Scientist: The site on this endonuclease from Ignavibacteriota combines hydrophobic side chains with charged neighbors, so a nanobody has to cover the greasy surface while satisfying the polar groups around it.

The target sequence is: MFTVYAIKSISHKFIYVGMTTDLNERLHQHNFSFNKSTKPFKPFRLIYTEEFESSIKARIREKQLKTGVGKDFLYSLIEEG

The starting nanobody is: EVQLQASGGGLVQAGGSLRLSCAASGRTSGVYNMAWFRQAPGKEREFVTAINLILGLTSYTDSVKGRFTISRDNAKNTVYLEMNSLKPEDTAVYYCATATKKVNLRLLVRSPDAYWGQGTQVTVSS

Structure prediction before any mutation:
């Protein structure tokens, strides 16, 4: 199972789109990693998931979500408050 | 300017299925997303699902994920909601909605830019 996901920075206008086989571990890494370049964007919350049996189909969806149209759609789904 | 027609509601027993349709007409240029909302008796209208008409990207509220599937037929300017494994808690009037501006699709109830179809009743008996 491949999961295409999107996370939104709680404090910044920033969306990251990714693909993983272990969503819980990957979310933990995003929120608690030592990567200093992402530190100002933590914490993140999950705003989108979609599961695929095929890594090829998952990669295609990941790329669609990274486009301007895809990110506009993701931003249109963000709950506030 | 945009008109939405929702249809396909009915009475079904728990575990059953229904398919709703939402046909768009009028000035549909700028309609890039379509959403379904529902309103149970005594409750506020709530977001169910949305689809992006350009790329077919979808999103679902947690309570319907895996049971409901939204789809599109751009040639007919129509969006469908296939509802499977229906539960009594799914009983509601279902509305389709859109906007021609960039807006938060989950918050269309609050948006002055939203266009709404008339509702279609879905009743799931136990």
């Amino acid at each position: 199972m491949f999961t295409v996901y999107a996370i939104k920075s709680i404090s910044h206008k920033f969306i990251y789109v990714g693909m993983t086989t272990d969503l819980n571990e990957r979310l933990h890494q995003h929120n608690f990693s030592f990567n200093k370049s992402t530190k100002p964007f933590k914490p993140f919350r999950l705003i989108y998931t979609e599961e695929f049996e095929s890594s090829i189909k998952a990669r295609i969806r990941e790329k669609q979500l990274k486009t301007g149209v895809g990110k506009d759609f993701l931003y249109s789904l963000i709950e506030e408050g | 300017e945009v008109q939405l027609q929702a249809s396909g509601g009915g009475l079904v027993q728990a575990g059953g299925s229904l398919r709703l349709s939402c046909a768009a007409s009028g000035r549909t240029s700028g309609v890039y997303n379509m959403a379904w909302f529902r309103q149970a008796p005594g409750k506020e209208r709530e977001f169910v699902t949305a689809i992006n008409l350009i790329l077919g990207l979808t999103s679902y509220t947690d309570s319907v994920k895996g049971r409901f599937t939204i789809s599109r037929d751009n040639a007919k300017n129509t969006v469908y909601l296939e509802m499977n494994s229906l539960k009594p808690e799914d009983t509601a009037v279902y509305y389709c909605a859109t906007a021609t501006k960039k807006v938060n699709l989950r918050l269309l109830v609050r948006s002055p830019d939203a266009y709404w179809g008339q509702g279609t009743q879905v009743t799931v008996s136990s």

How do they meet?

Colleague: All structures and binding outcomes here are computed predictions, not measurements. With each chain numbered sequentially, the binder's CDR2 loop lies against target Q64, L65, V69, F73 and L77. In CDR3, L105 rests on target F73, S76 and L77, while K102 and R106 form salt bridges with target D72 and E79, respectively.

Scientist: Would the binder bind better or worse after S59M/L107R?

Colleague: Better, by prediction, so this becomes the parent sequence. In CDR2, M59 keeps serine's contacts with target F73 and L77 and also reaches Y48, plausibly because a longer nonpolar chain covers more of that patch. In CDR3, R107 brushes target E79 and E80, where leucine had no lasting contact. Binder F47 gains target L77, although T58 loses its backbone hydrogen bond to target Y48 and L105 leaves F73. Either mutation could supply the benefit.

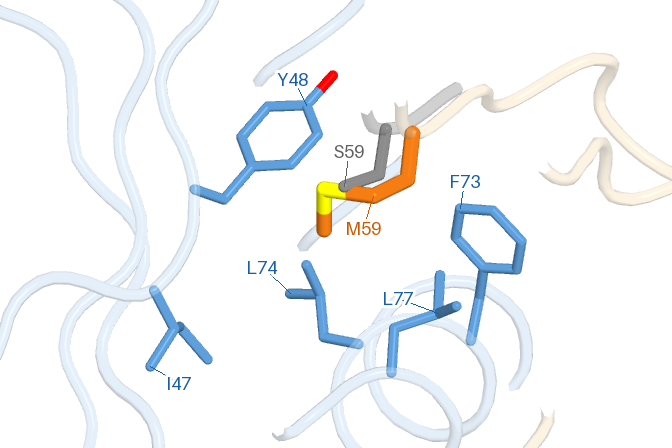
S59M near target Y48, F73 and L77, with the old side chain gray, the new one orange and target residues blue. In every panel, a dashed line is a polar contact in that particular model; some don't hold up in repeat predictions, and the text doesn't count them.

Scientist: What is your best estimate: does I54Q/L105P strengthen, weaken or preserve binding?

Colleague: Weakens it greatly, by this estimate, leaving no reliable pose. In the parent sequence, I54 contacts target V69 and L105 makes a backbone hydrogen bond with target S76. Proline could disturb that pairing, though glutamine may contribute too.

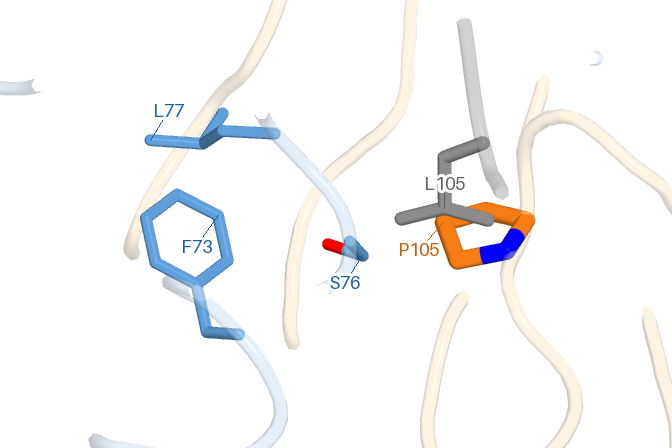
L105P beside target F73, S76 and L77.

Scientist: Briefly, what is the expected effect of V103L/L105E?

Colleague: It is expected to diminish binding sharply, and no convincing complex emerges. Binder V103 only grazes target S76, whereas L105 sits against S76 and L77. Placing a carboxylate on that largely nonpolar surface is probably costly.

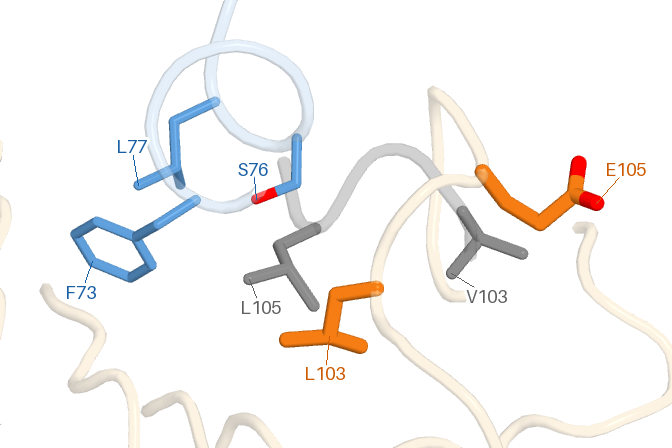
V103L/L105E laid onto the parent's pose, near target F73, S76 and L77.

Scientist: Tell me if K102M/N104S compromises binding.

Colleague: Yes, predicted binding is badly compromised. Neutral M102 loses lysine's salt bridge to target D72. S104 keeps asparagine's hydrogen bond to the target I78 backbone and adds one to S76, but binder L105 slips off target L77. The extra bond apparently cannot repay those losses.

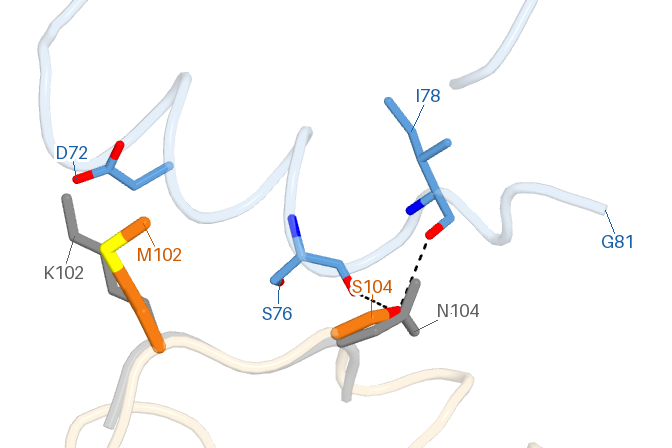
K102M/N104S with target D72, S76 and I78.

Scientist: Explain how N52L/L57W changes binding.

Colleague: It erodes predicted binding severely, with no dependable pose. In the parent's CDR2, N52 touches target F73, and L57 lies against L65 and F73. Tryptophan may be too bulky there, or the polar group at 52 may be missed.

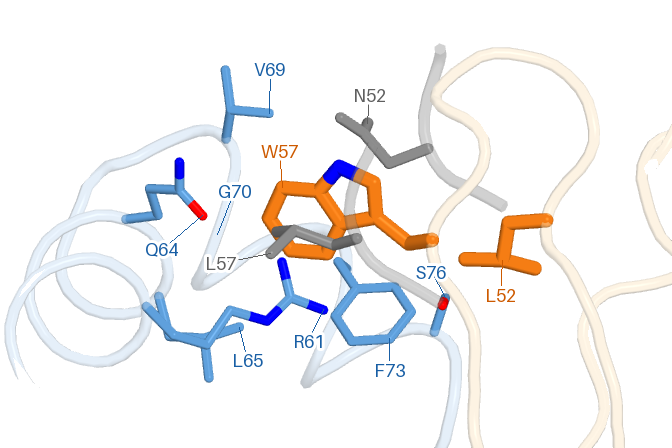
N52L/L57W among target L65, V69 and F73.

Scientist: Suppose I54F/L57Y were introduced. What would happen to binding?

Colleague: It would probably weaken a great deal, as the prediction cannot place the binder with confidence. Aromatic rings replace the aliphatic chains that meet target V69, L65 and F73, and may fit that space poorly.

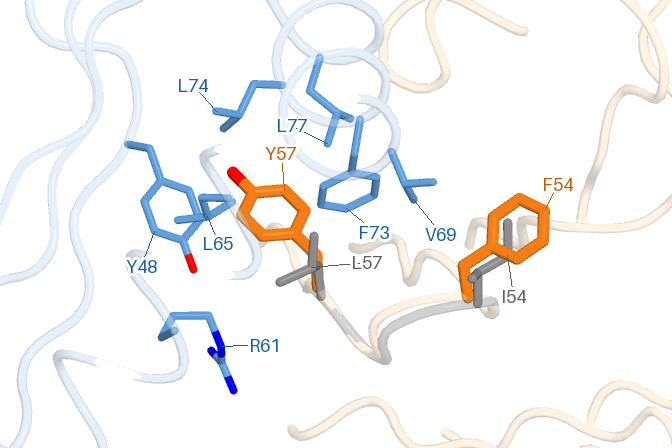
I54F/L57Y laid onto the parent's pose, near target L65, V69 and F73.

Scientist: Is binding better or worse after N33W/T58V?

Colleague: Far worse, by prediction, and the pose is uncertain. N33 in CDR1 skims target F73, and binder T58 skims Y48 and F73. Such light contacts explain little, though tryptophan might crowd the interface.

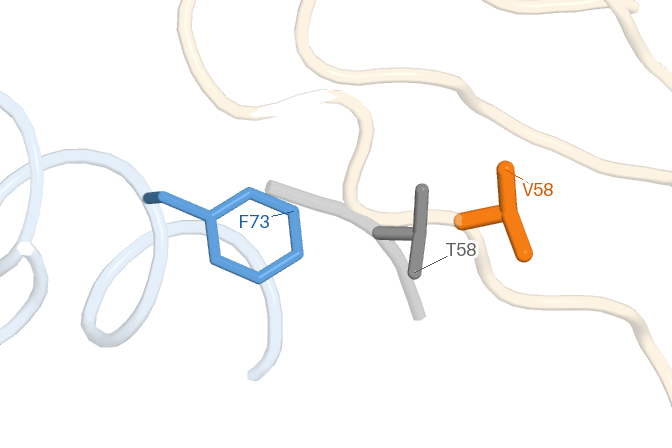
T58V beside target F73.

Scientist: Would you estimate that I54L/R107L strengthens, weakens or preserves binding?

Colleague: Weakens it, by this estimate. L54 contacts target V69 as isoleucine does. L107 just grazes target G81, giving up arginine's light touch on E79 and E80, so lost attraction to those acids is a possible cause.

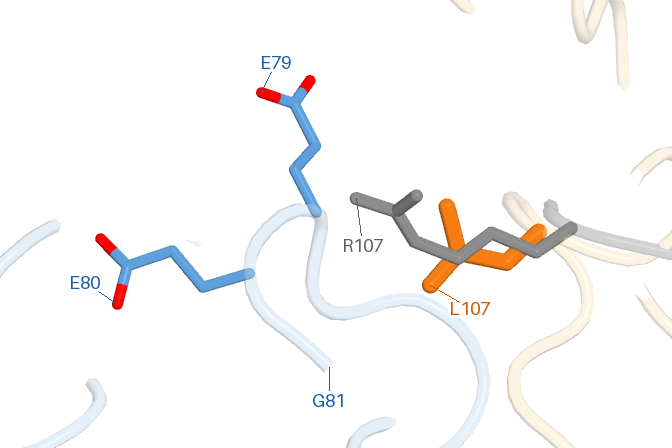
R107L near target E79, E80 and G81.

Scientist: What effect should I expect from I54E/T58P?

Colleague: It is expected to enhance binding, and this mutant becomes the parent sequence. E54 still leans on target V69. Where threonine makes only glancing contact, P58 meets target R61 and restores the backbone hydrogen bond to Y48. Binder N33 and L105 also settle against target F73. Proline may hold CDR2 in a suitable shape, but its effect cannot be separated from glutamate's.

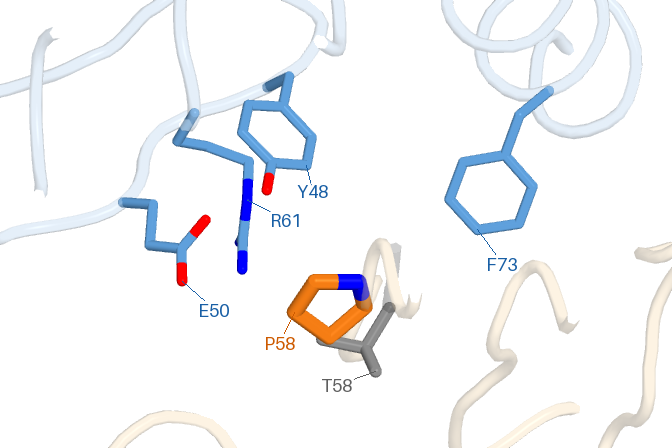
T58P with target Y48, E50, R61 and F73.

Scientist: Tell me whether E54R/R107F compromises binding.

Colleague: Yes, severely in the prediction, which finds no trustworthy pose. One mutation reverses the charge beside target V69, and the other removes a positive charge near target E80. Either could upset the electrostatic match.

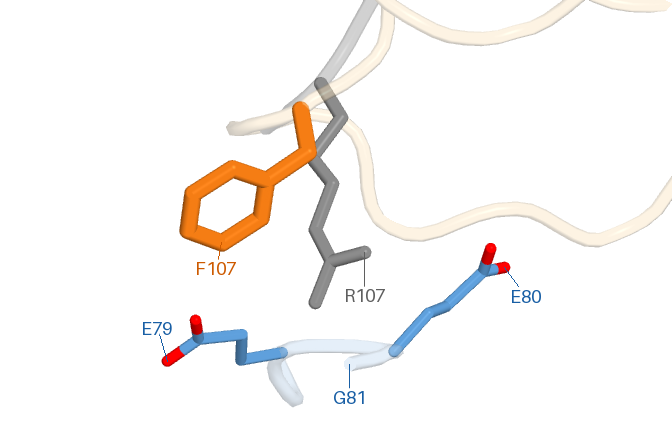
R107F near target E79, E80 and G81.

Scientist: How does Y32K/N52Q change binding?

Colleague: It boosts predicted binding, and both mutations join the parent sequence. Q52, one methylene longer than asparagine, keeps target F73 and reaches V69. Meanwhile, binder N33 and A50 ease away from F73, and E54 from V69. Neither residue at CDR1 position 32 holds a target contact, so glutamine's reach is a tempting explanation, but an indirect effect of lysine remains possible.

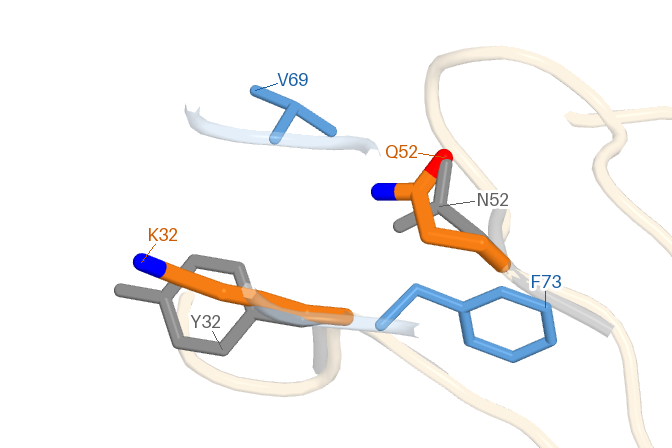
Y32K/N52Q with target V69 and F73.

Scientist: Suppose the binder carried E54D/L57I. What then?

Colleague: Predicted binding would weaken greatly. The shorter D54 loses a faint contact with target V69. L57 now lies against target R61, Q64 and F73, whereas I57 keeps F73 but trades the other two for L65. Binder R107 also loses the contact it now makes with target E80. Even the branching point of a side chain may matter here.

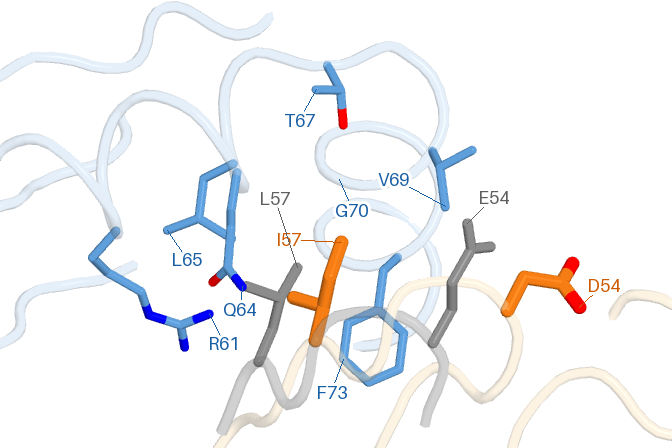
E54D/L57I among target R61, Q64, L65, V69 and F73.

Scientist: Would it bind better or worse with I51L/L105I?

Colleague: Much worse, according to the prediction. L51 loses isoleucine's slight touch on target F73. I105 holds none of leucine's contacts with target F73, S76 and L77, including the backbone hydrogen bond. The binder shifts, with Q52 leaving target V69 and F73, and L57 leaving Q64. Both swaps are between isomers, which points to shape as the problem.

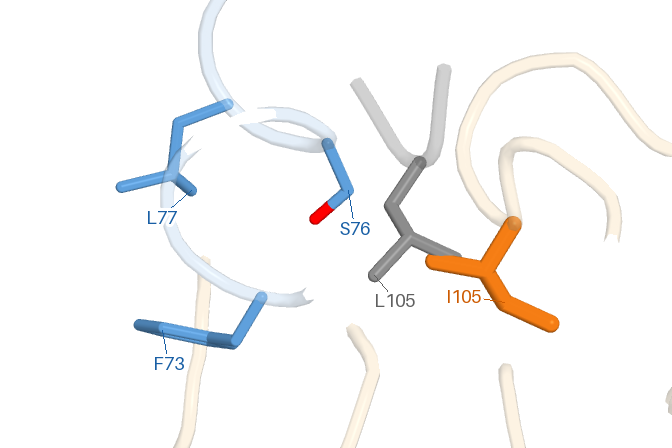
L105I beside target F73, S76 and L77.

Scientist: By your estimate, does L105Y/R106D strengthen, weaken or preserve binding?

Colleague: Weakens it drastically, by this estimate, with no credible pose. The parent's R106 hydrogen-bonds to the target L77 backbone and pairs with E79, which aspartate would likely repel. Tyrosine may also overfill leucine's place against target F73, S76 and L77.

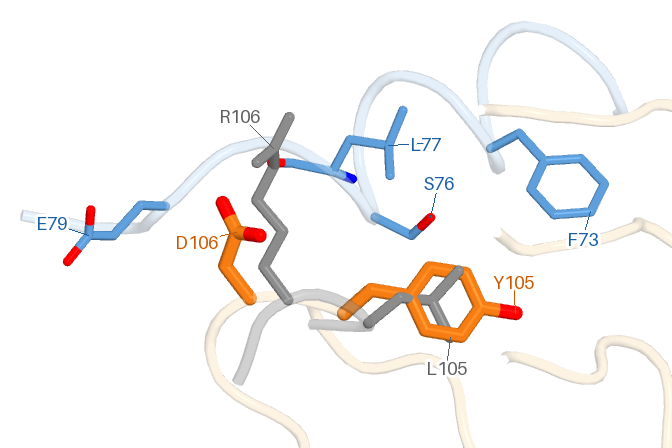
L105Y/R106D with target F73, S76, L77 and E79.

Scientist: I need a short answer: what is the expected effect of L57M/L105R?

Colleague: It is expected to diminish binding greatly, and the binder's placement becomes unreliable. Both leucines contact target F73. Arginine would bring charge to that hydrophobic patch, while flexible methionine may fit less snugly beside target R61 and Q64.

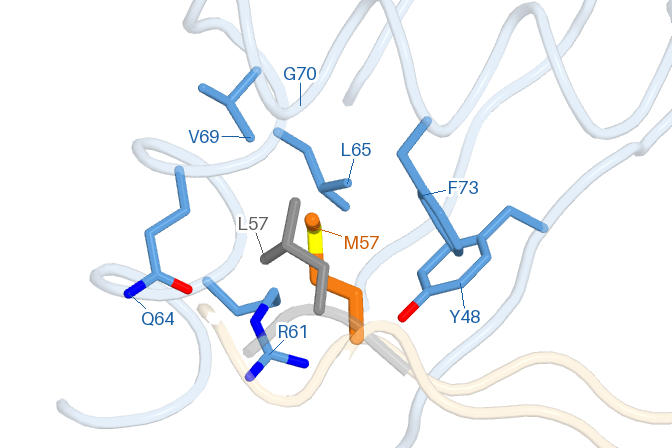
L57M among target R61, Q64 and F73.

Scientist: If A50G/L55V were introduced, what would happen?

Colleague: Binding would probably weaken substantially, and no pose is predicted with confidence. In CDR2, A50 lightly touches target F73 and L77, and L55 rests on V69. Trimming both could leave gaps, and glycine could loosen the backbone.

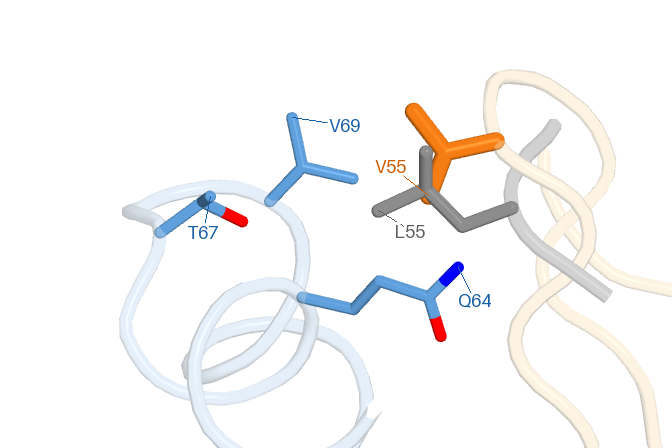
L55V near target Q64, T67 and V69.

Scientist: Which design comes out best overall?

Colleague: The one carrying Y32K/N52Q/I54E/T58P/S59M/L107R. It is predicted to bind far better than the start, with a confidently modelled interface.

Its sequence is: EVQLQASGGGLVQAGGSLRLSCAASGRTSGVKNMAWFRQAPGKEREFVTAIQLELGLPMYTDSVKGRFTISRDNAKNTVYLEMNSLKPEDTAVYYCATATKKVNLRRLVRSPDAYWGQGTQVTVSS

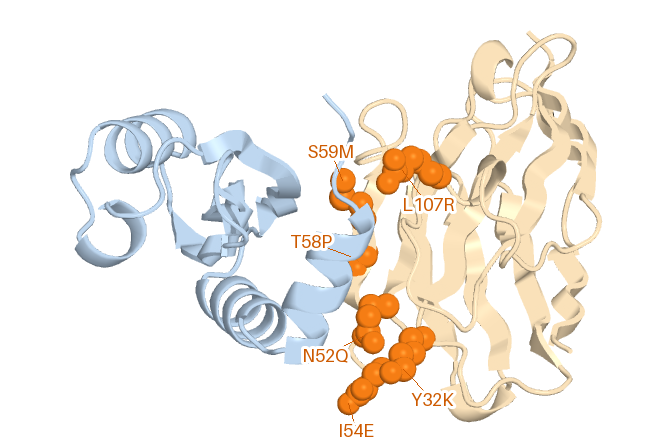
The final complex, with the target pale blue, the binder pale orange and side chains that differ from the start as orange spheres.

Scientist: So what does this target want from a binder?

Colleague: The predictions favor closely fitted, uncharged side chains around target V69, F73 and L77. CDR2 supplies Q52 spanning V69 and F73, L55 on V69, L57 across R61, Q64 and F73, and the long, nonpolar M59 across Y48, F73 and L77. CDR3 adds L105, which also pairs with the target S76 backbone.

Around that patch they favor hydrogen bonds, from the binder's P58 backbone to target Y48, framework K65 to target T49, and N104 to target I78. They also favor positive charge facing the acidic tail, with binder R106 and R107 at target E79 and E80.

They argue against aromatic or differently branched replacements for binder L57 and L105, charge or proline at 105, smaller residues at 50 and 55, and removing CDR3's positive charges. Because the mutations come in pairs, each of these preferences is an inference. The most consistent is to keep both leucines, since every mutant that replaces L57 or L105 is predicted to bind far worse.